# A nanobody against a DUF3791 helical surface

The target, a DUF3791 domain-containing protein from Lentisphaerota, presents a mostly helical site where aromatic and aliphatic side chains lie among acids and bases. A binder has to cover the greasy patches without leaving nearby charges buried and unpaired.

Target sequence: MEKKTESEEKLLFTSFCIEEYKAQHGLTGEDVVKLFEKYGVTDYLMAGFDVLHTLGRKMILADIDKFIETRRRKK

Starting nanobody: QVQLVESGGALVQPGGSLRLSCAASGFIFGVSSLRWYRQAPGKEREWVAGMLVSLGLTSYEDSVKGRFTISRDDARNTVYLQMNSLKPEDTAVYYCNVYSDGDYWGQGTQVTVSS

Structure prediction before any mutation:
């Protein structure tokens, strides 16, 4: 048993998503962080941790792309 | 002004079935995920089921997998949780949760499974 907080688990998951998104899209970490902040992706990932962390990498990244796409069209 | 209202909670016998509904009042833009949580007396709230809307993907907590089904009716802005083969340990207040421009929670509906 380790005293890992819910916040720590969510932050680790968010970091994982950033790293995988970088690799998939050939972006820098700064670009990914700016993109995620622009569209509120980080907050979404933290709120949806329970569902998202149960999925495979490909599905998580596809969901992030769809999340961003939806918000980009609402400009 | 977005409000979620759960309904359908009841007293049922072990082995029974129940369908919970969660209706959105007010307008929700860009719904990204739909979730059900539950909280039994003296326990922490736990995730039960979820749906990633754009991908149509569902996911379930291990203890309910194969027994519970999350679904939605887009025309009615309503989320459902079909619960089959109910057990006493499923007794809890069930909460609907939606993510769009933020997190939205309902007030809960009581499910009691008792012989």
């Amino acid at each position: 048993m380790e005293k890992k907080t819910e916040s720590e688990e969510k932050l680790l998951f968010t970091s994982f998503c950033i790293e995988e998104y970088k690799a998939q899209h050939g972006l820098t970490g700064e670009d990914v962080v700016k993109l995620f902040e622009k569209y509120g992706v980080t907050d979404y990932l933290m709120a949806g941790f329970d569902v998202l962390h149960t999925l495979g990498r490909k599905m998580i990244l596809a969901d992030i792309d769809k999340f961003i796409e939806t918000r980009r069209r609402k400009k | 002004q977005v409000q979620l209202v759960e309904s359908g909670g009841a007293l049922v016998q072990p082995g029974g079935s129940l369908r919970l509904s969660c209706a959105a009042s007010g307008f929700i833009f860009g719904v990204s995920s739909l979730r059900w949580y539950r909280q039994a007396p003296g326990k922490e709230r736990e995730w039960v089921a979820g749906m990633l809307v754009s991908l149509g993907l569902t996911s379930y907590e291990d203890s309910v997998k194969g027994r519970f089904t999350i679904s939605r009716d887009d025309a009615r802005n309503t989320v459902y949780l079909q619960m089959n083969s109910l057990k006493p340990e499923d007794t809890a207040v069930y909460y609907c949760n939606v993510y769009s421009d933020g997190d939205y929670w309902g007030q809960g509906t009581q499910v009691t499974v008792s012989s």

All structures and binding outcomes here come from computation, and none is measured. Numbering is sequential along each chain, not by an antibody scheme. Every edit is to the binder, and each mutant is built on and compared with the incumbent, the best design so far.

## The serines of CDR1 and CDR2

S32D sends computed binding sharply down. The binder's Ser32 in CDR1 rests against target Tyr44 and Phe67 and hydrogen-bonds to Arg71. The mutant has no reliable pose, so its contacts cannot explain the drop.

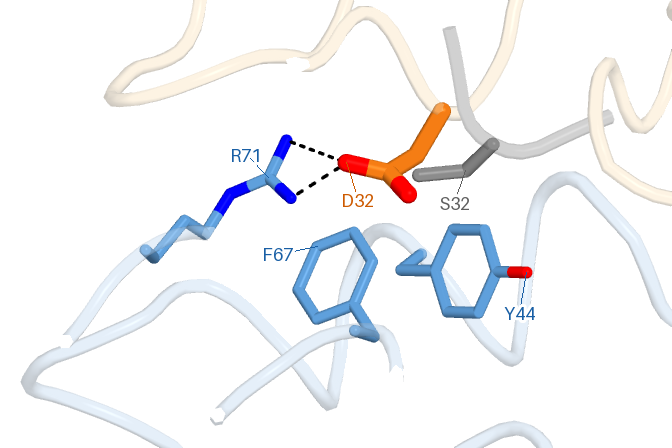
S32D near target Tyr44, Phe67 and Arg71, with the old side chain gray, the new one orange and target residues blue. Each close-up shows one of several predicted models, with close polar atoms joined by dashes; the text counts only contacts that most of the models share.

S33A is expected to reduce affinity greatly. Binder Ser33, also in CDR1, only grazes target Tyr44, yet without its hydroxyl the complex cannot be placed with confidence.

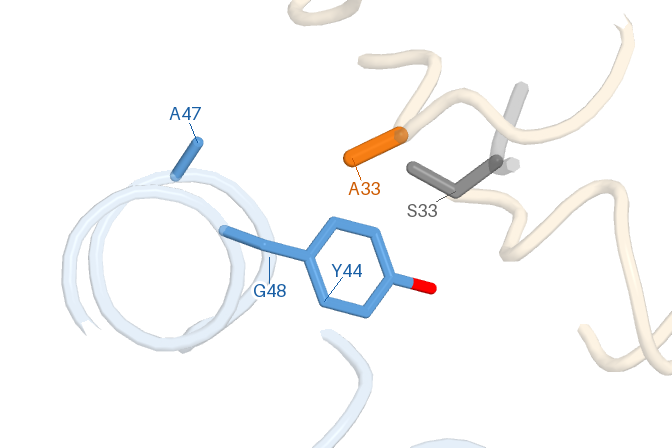
S33A beside target Tyr44, Ala47 and Gly48.

With S54R, computed binding again goes far down. Ser54 in CDR2 lies against target Lys66, so an arginine might suffer charge repulsion, but no dependable pose emerges to confirm this.

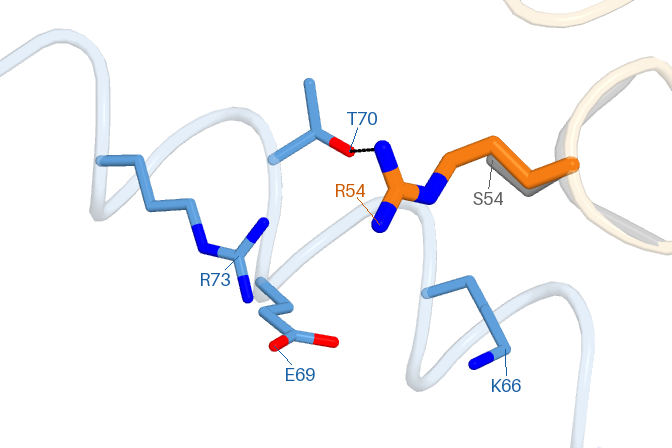
S54R with target Lys66, Glu69, Thr70 and Arg73.

S32L + R35K + S100R is also expected to reduce affinity severely. Besides Ser32, it replaces CDR1's Arg35, which hydrogen-bonds to the target's Ala47 backbone, and CDR3's Ser100, whose backbone bonds to target Arg71. The pose is uncertain and no single edit can be blamed. The starting design remains the incumbent.

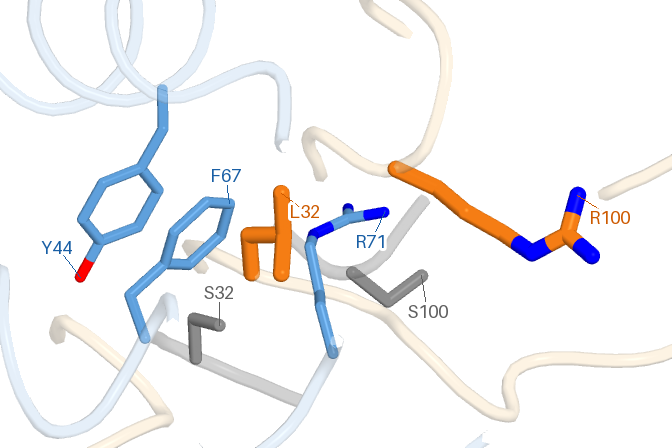
S32L and S100R with target Tyr44, Phe67 and Arg71.

## The face around target Tyr44

S33L takes computed binding sharply up. Where serine made only glancing contact, leucine packs against target Tyr44, Gly48 and Val51, probably filling an underused hydrophobic space. Binder Arg35 also gains a salt bridge to target Asp50, though binder Leu52 leaves Val51 and Tyr99 loses its bond to the Tyr44 backbone. This mutant becomes the incumbent.

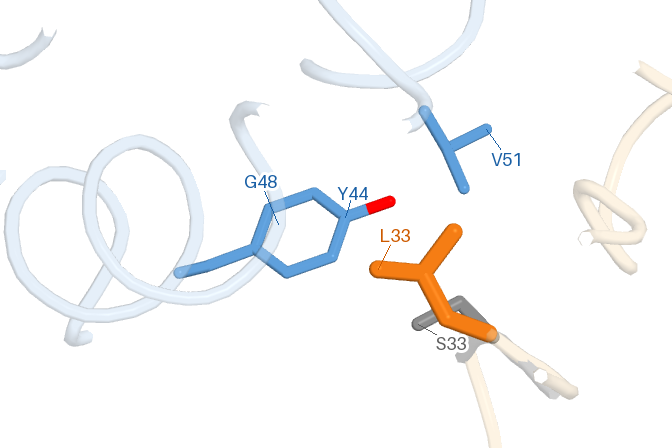
S33L against target Tyr44, Gly48 and Val51.

For G50S + S54T + Y99F, computed binding goes down steeply. Binder position 50 still only brushes target Val51, Thr54 adds a hydrogen bond to target Asp63, and Phe99 in CDR3 extends its packing to Asp43 and Phe67. However, binder Leu33 and Arg35 both lose Val51, and the Asp50 salt bridge breaks. The gains may come at the cost of CDR1's fit.

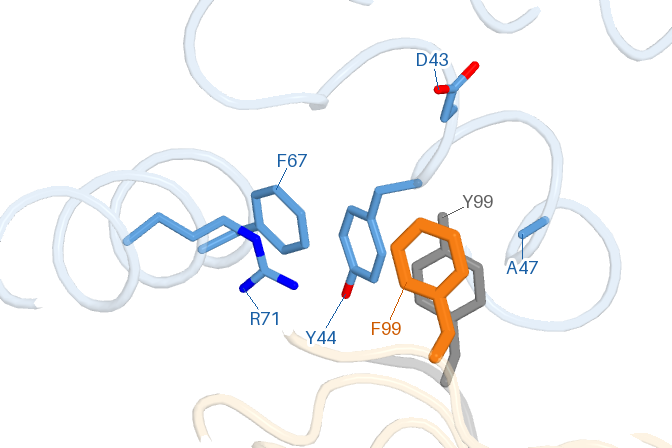
Y99F among target Asp43, Tyr44, Ala47, Phe67 and Arg71.

S32F + L55Q + D101E is expected to reduce affinity. Phe32 reaches further, to target Lys66 and Thr70, Gln55 in CDR2 bonds to the Met59 backbone, and Glu101 in CDR3 pairs with Lys74. Meanwhile the binder's Gly30 backbone loses target Arg71, Ser54 loses Lys66, and Ser59 loses Thr54. The new ring could be displacing its neighbours, but the edits are not separated.

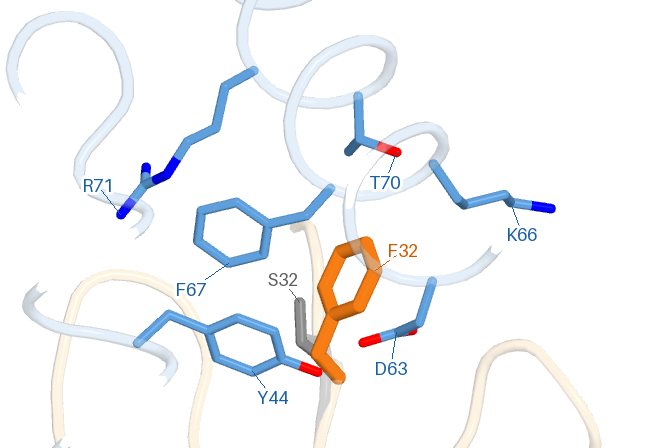
S32F with target Tyr44, Asp63, Lys66, Phe67, Thr70 and Arg71.

Computed binding goes far down with S32R. The arginine keeps serine's aromatic contacts and adds a salt bridge and a backbone hydrogen bond with target Asp63. Yet binder Gly30 and Ser100 both lose their backbone bonds to target Arg71, and Ser54 leaves Lys66. A long cation probably crowds and repels these basic target residues.

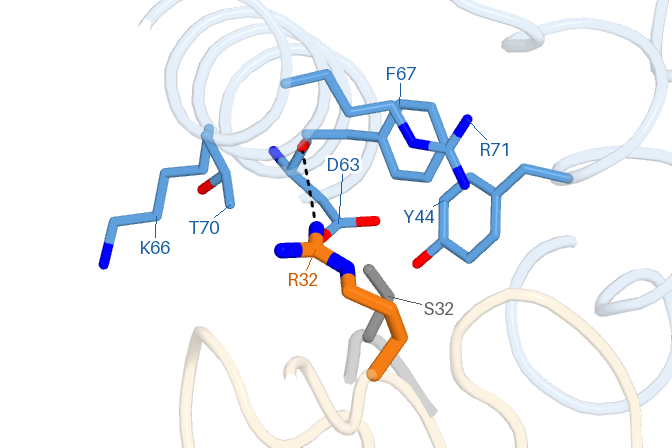
S32R with target Tyr44, Asp63, Lys66, Phe67, Thr70 and Arg71.

## The CDR3 and CDR2 flanks

S100Y is expected to reduce affinity. The backbone bond to target Arg71 survives and the ring finds no new partner, so the contacts leave this decline unexplained.

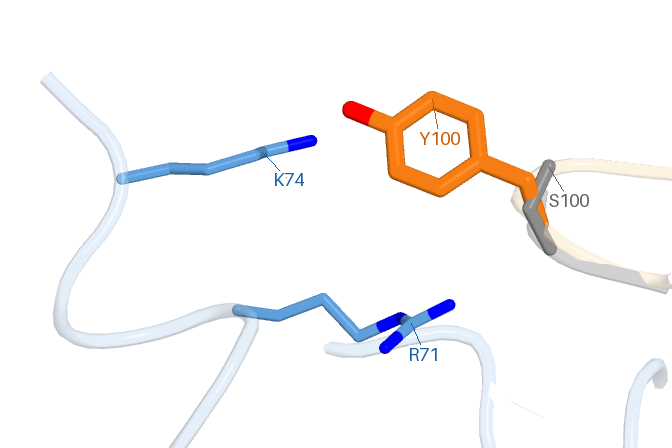
S100Y near target Arg71 and Lys74.

Under L52F + S54N + Y99S, computed binding goes down heavily. In the incumbent, CDR2's Leu52 lies against target Leu52, Leu55 and Asp63, while Tyr99 covers Tyr44 and Ala47. The nanobody now shifts, none of the edited residues holds a stable contact, and binder Leu33 leaves Tyr44. Altering both packing patches together may leave too little to hold the pose.

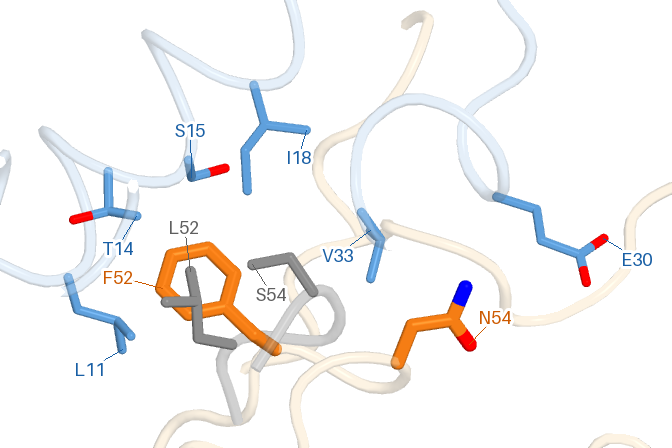
L52F and S54N, with the old binder overlaid on the new pose, near target Leu11, Thr14, Ser15, Ile18, Glu30 and Val33.

L52Y + S54Y + S59Q is expected to reduce affinity by a wide margin. Tyr52 hydrogen-bonds to target Thr54 and the Val51 backbone but gives up Asp63. Tyr54 reaches Phe67 and Arg71, and Gln59 keeps the bond to Thr54 while adding packing. The interface looks richer, so the contacts do not account for the loss. The S33L design is still the incumbent.

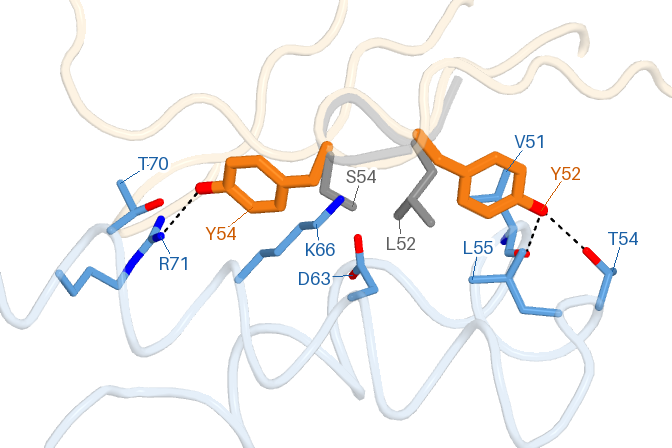
L52Y and S54Y with target Val51, Thr54, Leu55, Asp63, Lys66, Thr70 and Arg71.

## CDR1 and its neighbouring loops

I28L + L33Q + L57H is expected to enhance affinity. CDR1 position 28 makes no lasting contact before or after. Gln33 retains packing on target Tyr44 and Val51 and adds hydrogen bonds to Tyr44 and the Gly48 backbone. His57 in CDR2 touches target Leu55 as well as Met59. Binder Arg35 loses its salt bridge to Asp50, while framework Tyr37 gains packing there.

Glutamine plausibly suits a greasy patch edged with polar groups, although the credit cannot be divided among the edits. All three carry forward in the new incumbent.

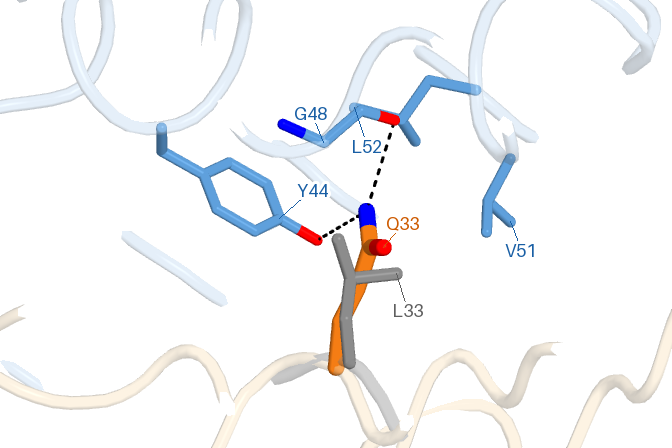
L33Q with target Tyr44, Gly48, Val51 and Leu52.

L28I + F29S + S32D leaves computed binding about level. Position 28 stays out of contact, and Ser29 gives up phenylalanine's packing on target Lys74. Asp32 keeps the aromatic contacts and forms a salt bridge to target Arg71, as does binder Asp101, while the Gly30 and Ser100 backbone bonds disappear. This looks like an even trade, and the incumbent stands. Since S32D alone fared badly in the starting design, its effect evidently depends on the surrounding residues.

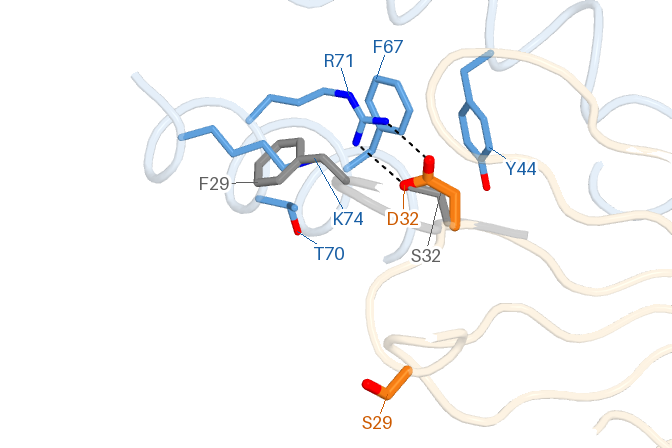
S32D and F29S with target Tyr44, Phe67, Thr70, Arg71 and Lys74.

Computed binding goes down with S54D + L55G + S100Q. Despite its opposite charge, Asp54 scarcely meets target Lys66. Gly55 abandons leucine's packing on Ala62, Asp63 and Lys66, while Gln100 preserves the backbone bond to Arg71. Lost CDR2 packing is a likely contributor.

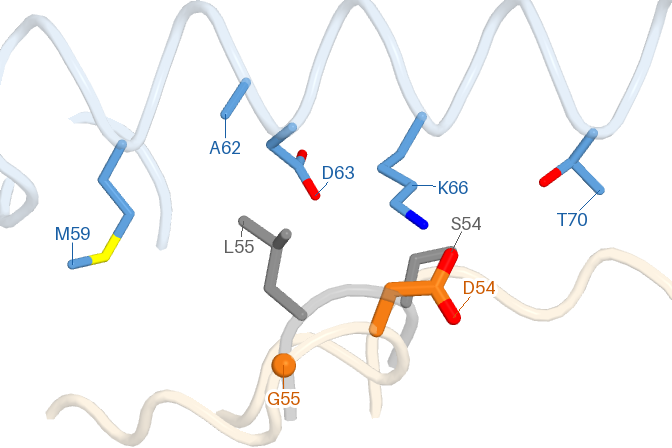
L55G and S54D with target Met59, Ala62, Asp63, Lys66 and Thr70.

S32T + G50S + Y99H is expected to reduce affinity substantially. Thr32 lacks serine's bond to target Arg71, Ser50 only skims Val51, and His99 keeps Ala47 but loses Tyr44 and Phe67. The pose moves, with binder Gln33 leaving Tyr44 and Ser54 bonding to it instead. Thinner coverage of the aromatic patch may be the cause.

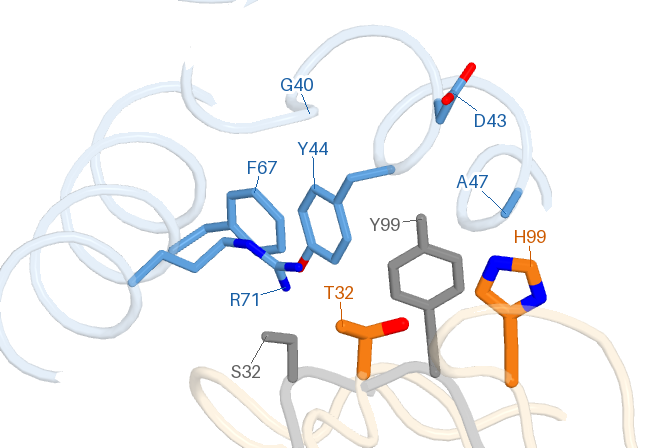
S32T and Y99H with target Gly40, Asp43, Tyr44, Ala47, Phe67 and Arg71.

Q33S brings computed binding far down. Serine merely grazes target Tyr44, forfeiting glutamine's packing and hydrogen bonds. This isolated edit shows that position 33 matters to the prediction, and that Leu28 and His57 cannot sustain the gain without it.

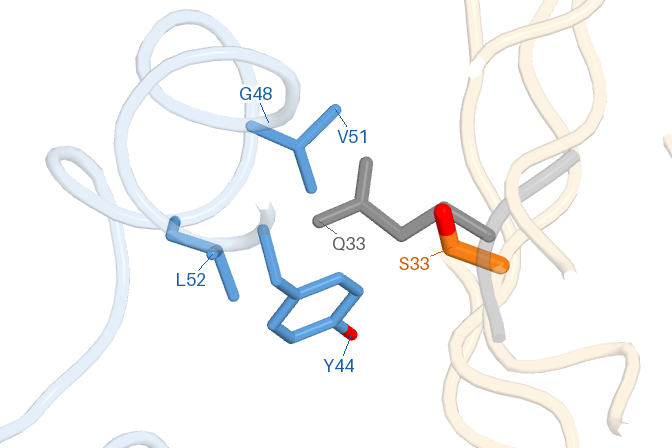
Q33S with target Tyr44, Gly48, Val51 and Leu52.

## What this target wants

The best design overall carries I28L + S33Q + L57H relative to the start. Its predicted binding is far stronger, and its interface is modelled with confidence.

Final nanobody: QVQLVESGGALVQPGGSLRLSCAASGFLFGVSQLRWYRQAPGKEREWVAGMLVSLGHTSYEDSVKGRFTISRDDARNTVYLQMNSLKPEDTAVYYCNVYSDGDYWGQGTQVTVSS

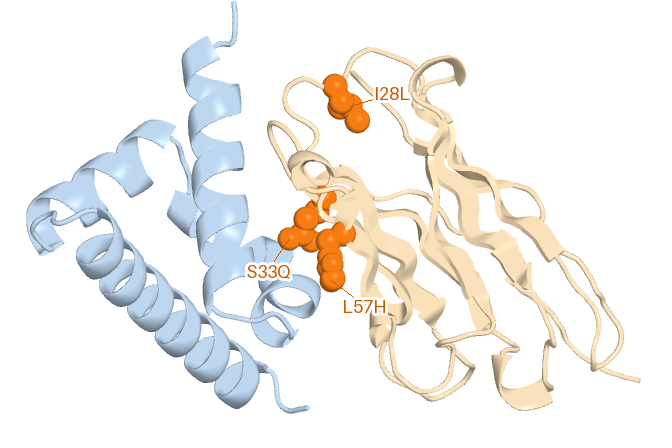
The final complex, with the target pale blue, the binder pale orange and side chains that differ from the start as orange spheres.

Most clearly, the predictions favor a side chain at binder position 33 long enough to reach target Tyr44, Gly48 and Val51. Leucine serves, glutamine adds hydrogen bonds, and serine and alanine fall short. At position 32 they favor a compact residue that leaves target Arg71 well paired: serine, or aspartate in some backgrounds.

They also favor keeping Tyr99 on the aromatic patch and the binder's Leu52 and Leu55 against the Leu55–Lys66 stretch of the target, though these were only changed in combinations. Binder Arg35, Tyr37 and Trp47 cover the target's Asp50–Val51 region, and His57 meets Leu55 and Met59.

The predictions disfavor arginine at 32 or 54, tyrosine at 100, and thinning the CDR2 packing. An added salt bridge or aromatic contact is no guarantee of better computed binding, especially when existing hydrogen bonds or packing are lost in exchange.